The target is the chemotaxis protein CheY from Cupriavidus.

Target sequence: MVAVIDDDPTIVESISDLLASVGHATLCFATATALLECPYLDAIACLISDIRMPVINGWQLAAILQQRRPGLQVVLMTAHDPAECGTHALPPDSVRILRKPFEAQQLLSAVEHAIGSRR

Starting minibinder: GKKELLEKFDEFIDEYLKKKEIPYGPTIKRYHRSFLEHVSYSNKKVFFNALDAISEYLYDKFLEMGMSEEEIEDIQEEVYDFLEENWDLFQ

Co-folded model of the target and the binder:
Amino acid sequence: MVAVIDDDPTIVESISDLLASVGHATLCFATATALLECPYLDAIACLISDIRMPVINGWQLAAILQQRRPGLQVVLMTAHDPAECGTHALPPDSVRILRKPFEAQQLLSAVEHAIGSRR
Amino acid sequence: GKKELLEKFDEFIDEYLKKKEIPYGPTIKRYHRSFLEHVSYSNKKVFFNALDAISEYLYDKFLEMGMSEEEIEDIQEEVYDFLEENWDLFQ
């Protein structure tokens, strides 16, 4: 299963429909806390998360998950200019960044790479 | 809303588990209730696709706990039917 964290129902529906079209079931969460409290964490193969979230942001969530689910691959979505994000440390190998707006194929490629599936 | 659905689910699942005398009742309730509490359900198609995926995951987990396949299938069918009948309460 793929977990999706975004509070915009339209984005969640679009991502879920796209992932379903290639055979991936999704669990959708509005917040990082909802994901972390869910007993299904070990069923998740890949996480797609917004970076900007209240309480626990995407970077903090990725750090928590590295300890609780080593090897879980995380795709973080950002609206930030990559040049402005150059002040961030390089992400670990388990984290990939997608800049909004992104094409459907960019998302699919990130997820397939995270799961290790071939198209 | 969500609070009304959760209250109705609690009544349904407590009665079902008591009637069937299932020894792992609190754990079975906790997993299904946690799905309803935490997973987004603004879209019916997305919700029931998620329920199907969770049901497949929980099937293996409940087998590991010692439940029979028949018990698991019966519970999952009852939960699915309950949620389908009461979907309008989510709205």

All structures and binding effects described here are computed, not measured.

The first step substitutes K45H and I54L in the binder, and predicted binding is essentially unchanged. Position 45, in helix 3, makes no lasting contact with either side chain. Further along that helix, I54 lies against the target's M1, L27 and Y40, while leucine keeps only Y40. The starting sequence remains the working design.

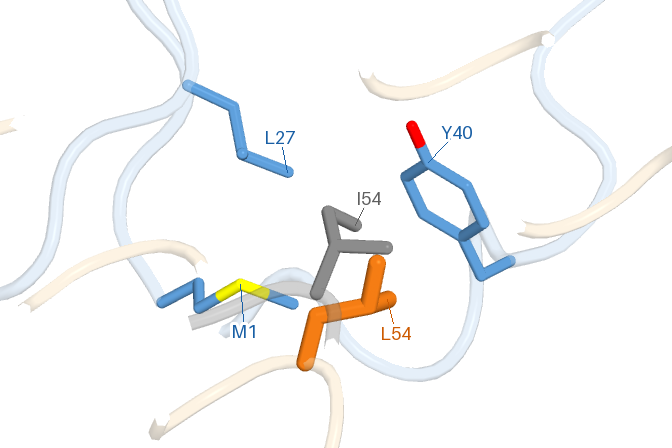
I54L with target M1, L27 and Y40; in the close-ups, the old side chain is gray, the new one orange and the target's residues blue. Only one of the repeated predictions is pictured each time, with dashes for its possible hydrogen bonds; the text counts only contacts that most of the models share.

Next come F35Y and K45R, which together are computed to be about neutral. In helix 2, tyrosine retains the phenylalanine's contact with target Y40 but loses L27, and R45 only grazes the target's A20 and S21. Binder H38 and S42 gain hydrogen bonds as other contacts slip away. Neither substitution is kept.

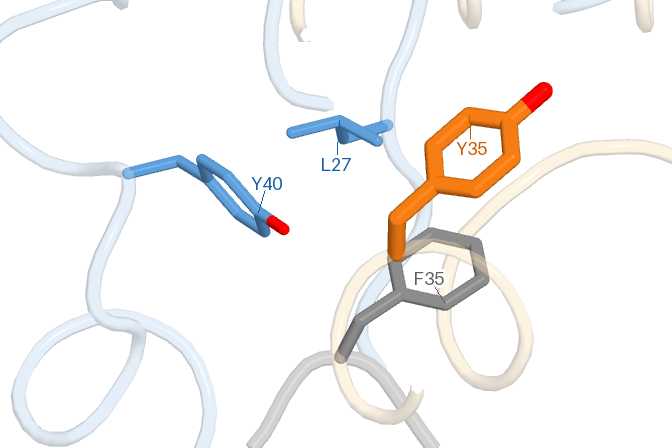
F35Y with target L27 and Y40.

With S34H and A53E, the binder is predicted to bind better. The small serine in helix 2 reaches only target P39, whereas histidine spreads across F29, C38, P39 and Y40 and hydrogen-bonds to Y40. In helix 3, E53 replaces alanine's nonpolar contact with a hydrogen bond to the backbone of target M1. Binder H38 also gains hydrogen bonds to the target's C28 backbone. Either substitution could be responsible, and both enter the working design.

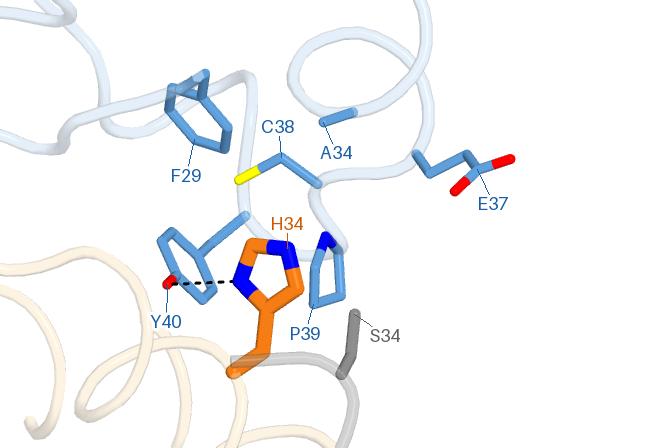
S34H with target F29, A34, E37, C38, P39 and Y40.

Pairing F48L with I54L is predicted to stabilize the complex. Position 48, in helix 3, has no sustained contact before or after. L54 stays against target Y40 and gives up M1, which binder F35 now touches. The contacts offer little explanation, and since I54L was earlier part of a neutral pair, it cannot simply take the credit. Both are carried forward.

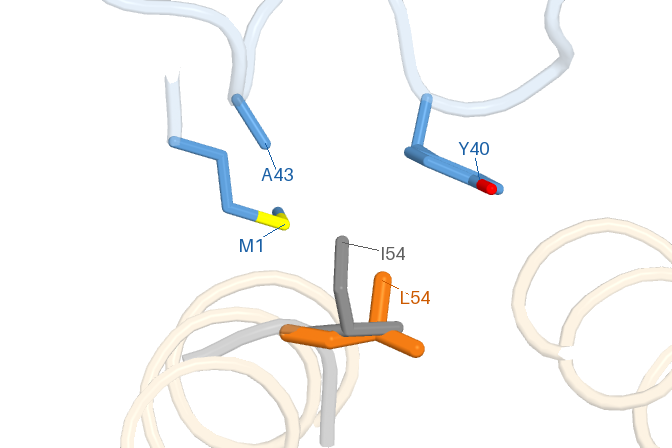
I54L with target M1, Y40 and A43.

The following step, Y31H with V39A, is computed to be unfavorable. Histidine in helix 2 keeps the tyrosine's contact with target P39 and adds Y40. In the loop after that helix, V39 rests on target L27, but alanine only brushes T26 and L27. Losing that hydrophobic cover may be the cost, though the two effects cannot be separated. The pair is dropped.

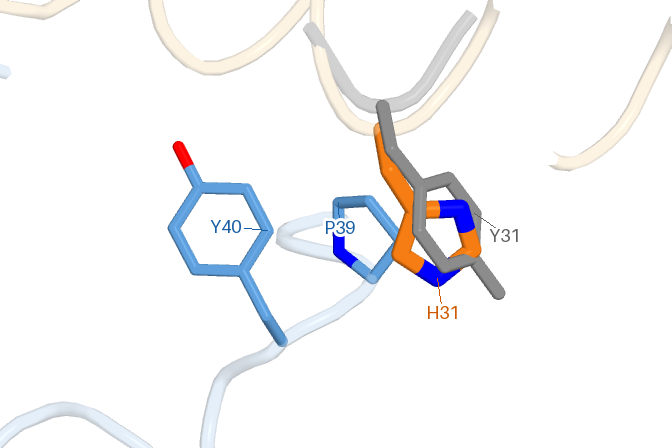
Y31H with target P39 and Y40.

On its own, S40L is predicted to destabilize the complex severely. The binder's loop serine forms a backbone-to-backbone hydrogen bond with target T26. Leucine bonds to C28 instead and settles against V12, C28, F29 and A30. The whole binder shifts, losing the backbone pairing of its H38 with C28 and the contact of its V46 with target G23. A larger, greasy side chain seems to pull the loop out of register, and the working design keeps serine.

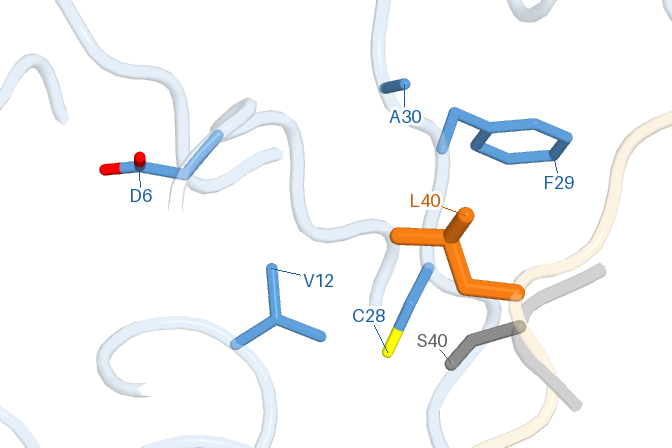
S40L with target D6, V12, C28, F29 and A30, the old binder overlaid on the new pose.

A50G, also made alone, is computed to be favorable. The alanine in helix 3 presses on target M1, while glycine makes only glancing contact with M1 and A25. Binder E53 now lies against M1 as well, although F35 loses side-chain contact with target Y40. Glycine usually costs a helix some stability, so perhaps removing the methyl group compensates by letting the surfaces fit more closely. G50 joins the working design.

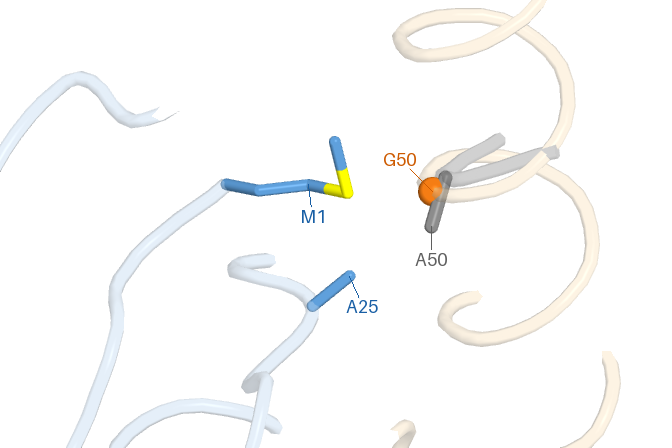
A50G with target M1 and A25.

A binder carrying H38G and G50A is predicted to bind far worse, and it cannot be placed reliably on the target. H38, in helix 2, had been touching target F29 and hydrogen-bonding to the C28 backbone. Glycine removes that side chain and may loosen the local backbone, while G50A undoes the previous gain. Both are discarded.

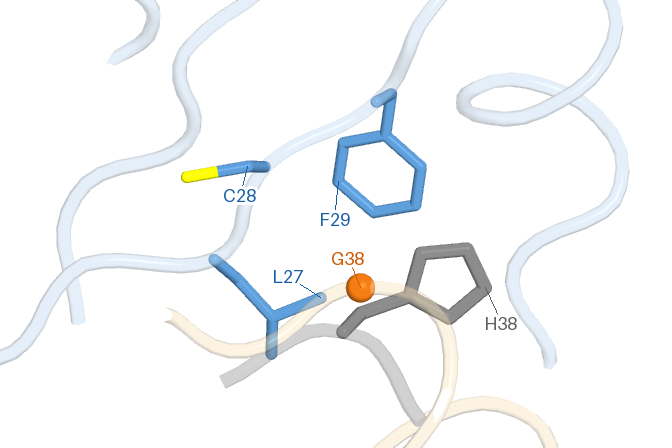
H38G with target L27, C28 and F29.

Combining Y31F with S40L is computed to be strongly unfavorable. Phenylalanine meets target P39 just as tyrosine does. This time L40 keeps the backbone bond to target T26 and leans on V12 and S16, but binder V46 again loses G23. Leucine is the likelier culprit given its earlier result, although a slipped register cannot be the whole explanation. The working design stands.

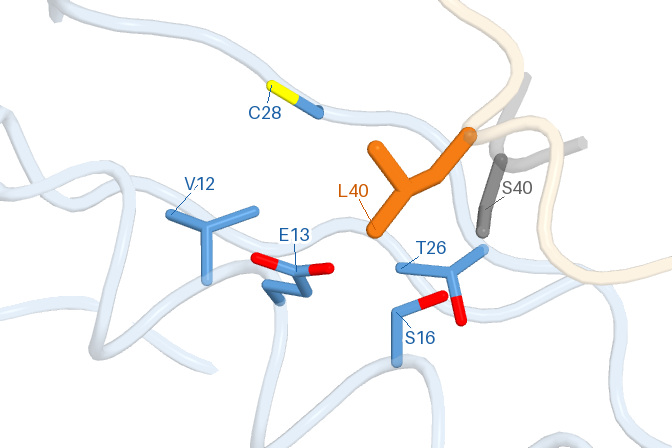
S40L with target V12, E13, S16, T26 and C28.

F35I and E53A together are predicted to destabilize the complex greatly. F35 covers target M1 and L27 and makes a backbone hydrogen bond to Y40, whereas isoleucine only rests against Y40. A53 still touches M1 but cannot supply the glutamate's hydrogen bond. The binder moves, and its H38 and S40 lose their bonds to target C28 and T26. Neither substitution is retained.

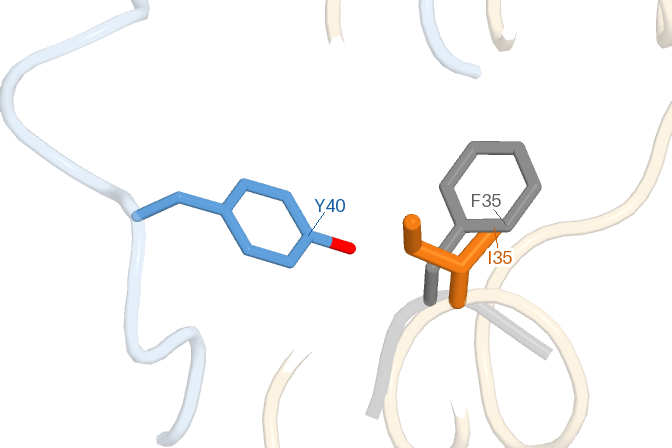
F35I with target Y40, the old binder overlaid on the new pose.

For F35V with V39Y, the computed effect is highly unfavorable, and no dependable binding arrangement emerges. Both original binder residues lie against target L27. Valine probably leaves a gap where the ring sat, and tyrosine may be too bulky for the loop position, but these are guesses from size alone. The pair is set aside.

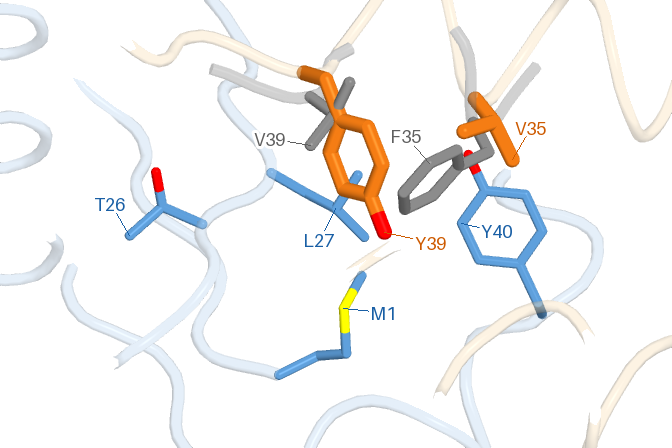
F35V and V39Y with target M1, T26, L27 and Y40.

The next step introduces Y31L and L54Y, and the result is predicted to bind much worse. L31 preserves the contact with target P39, and Y54 adds M1 to the leucine's contact with Y40. Binder H34, however, loses target F29. The large ring may crowd its neighbors, though the contacts do not clearly account for so large a loss. The working design is unchanged.

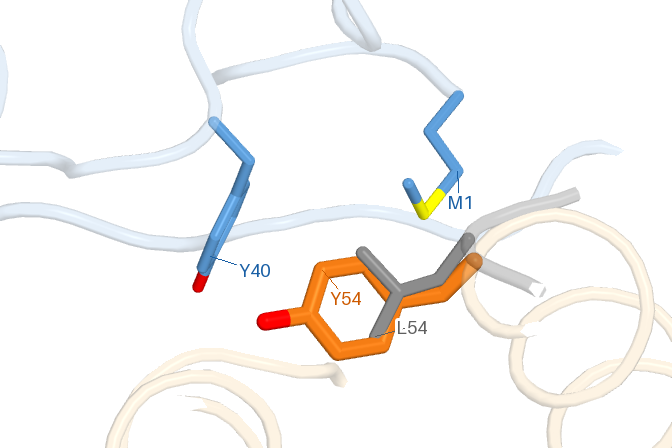
L54Y with target M1 and Y40.

L54A alone is computed to be very unfavorable. Leucine sits against the ring of target Y40, while alanine falls short of it and just skims M1. Binder F35 and L58 pick up contact with Y40, evidently without making up the difference. This suggests that position 54 needs enough hydrophobic bulk to fill the space, and leucine stays.

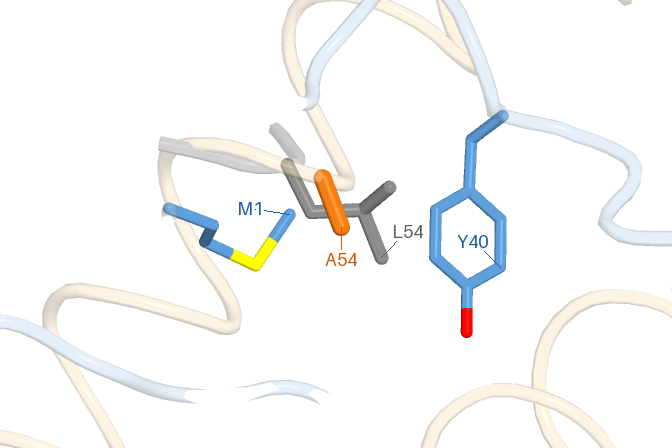
L54A with target M1 and Y40.

Substituting E53I and L54E is predicted to destabilize the complex badly, leaving its geometry uncertain. Isoleucine cannot make the glutamate's hydrogen bond to the target's M1 backbone. E54 puts a charge where leucine met target Y40, and burying a carboxylate in such a nonpolar spot would probably be costly. Neither goes forward.

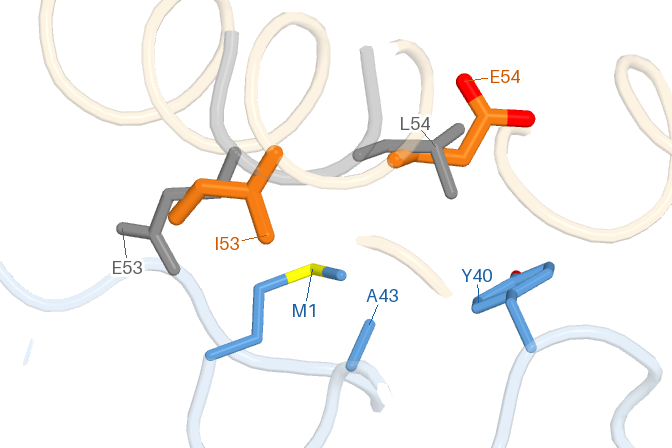
E53I and L54E with target M1, Y40 and A43.

With S40N and F90A, the design is predicted to bind better. Asparagine preserves the serine's backbone bond to target T26, rests against S16 and hydrogen-bonds to S16 and D17. Unlike leucine, it offers these polar residues a polar partner. Binder H38 also gains contact with target L27. Position 90, in helix 4, has no persistent contact either way, so N40 is the more plausible cause, though it is not tested alone. Both become part of the working design.

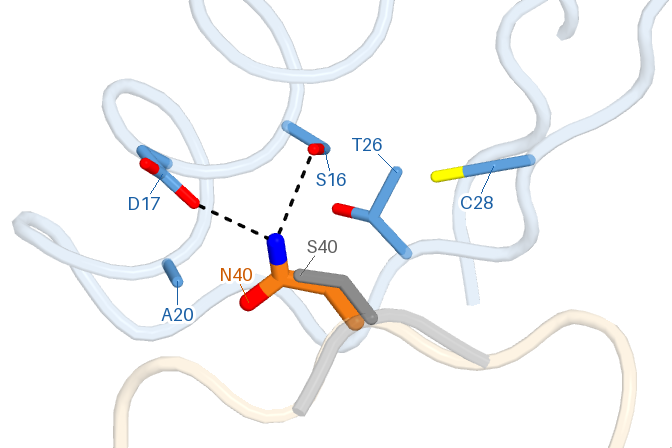
S40N with target S16, D17, A20, T26 and C28.

F35M with S42A is computed to be markedly unfavorable. Methionine keeps the backbone hydrogen bond to target Y40 and lies against that residue, but it loses M1 and L27. The binder's loop residue 42 is marginal in both forms, with serine grazing target D17 and A20 and alanine only D17. The loss of the aromatic ring is the likelier cause, and the pair is not kept.

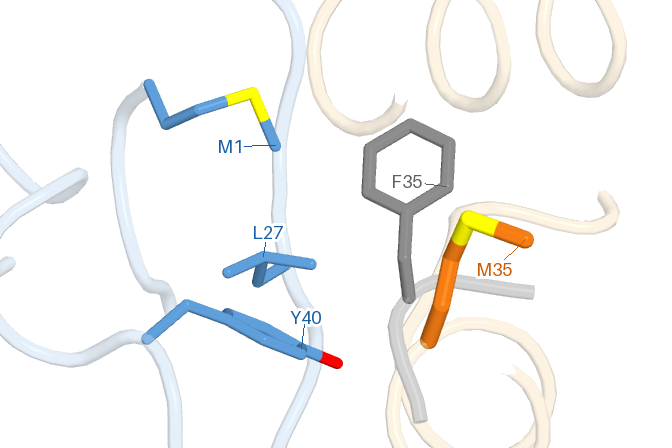
F35M with target M1, L27 and Y40.

H38L and Y57S together leave predicted binding about where it was. L38 keeps the backbone pairing with target C28 and the contact with F29, while losing L27 and the histidine's additional bond to C28. In helix 3, Y57 spans the target's Y40, D42 and A43, whereas serine touches A43 and hydrogen-bonds to D42. Binder K61 reaches Y40 and forms a salt bridge with D42, which may offset the losses. The working design stays as it is.

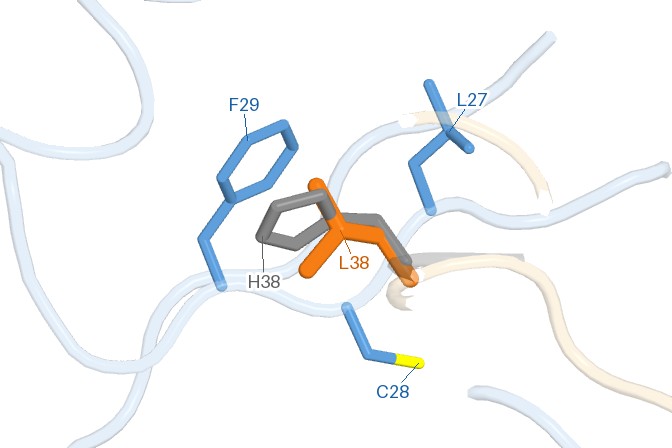
H38L with target L27, C28 and F29.

The best design overall carries S34H, S40N, F48L, A50G, E53 in place of A53, I54L and F90A. It is predicted to bind far better than the starting minibinder, with a confidently modelled interface.

Final sequence: GKKELLEKFDEFIDEYLKKKEIPYGPTIKRYHRHFLEHVNYSNKKVFLNGLDELSEYLYDKFLEMGMSEEEIEDIQEEVYDFLEENWDLAQ

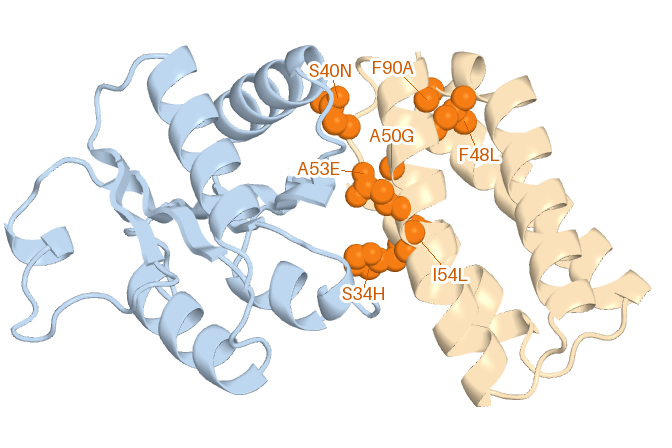
The whole final complex, with the target pale blue, the binder pale orange and the side chains that differ from the start as orange spheres.

The predictions favor a binder that covers the target's M1, L27 and Y40 with well-fitted hydrophobic side chains. At binder position 54, that means leucine or isoleucine. At 35, it seems to mean an aromatic ring, since a pair containing tyrosine is neutral and every pair with a nonaromatic replacement fares poorly. Glycine is preferred to alanine at 50. Binder Y31, V39, V46 and Y57 complete the surface, though serine at 57 is tolerated in the one pair tried.

Around that patch, the modelled interface favors well-placed polar groups: histidine at binder position 34 beside target P39 and Y40, glutamate at 53 for the M1 backbone, and asparagine at 40 for S16 and D17. It also favors keeping the backbone bonds from binder 38 and 40 to target C28 and T26, which either histidine or leucine at 38 can support.

The clearest things to avoid, each computed to be unfavorable alone, are leucine at binder position 40 and alanine at 54. Paired substitutions also caution against tyrosine or glutamate at 54, glycine at 38, and replacing Y31, V39 or E53, although their individual effects remain uncertain.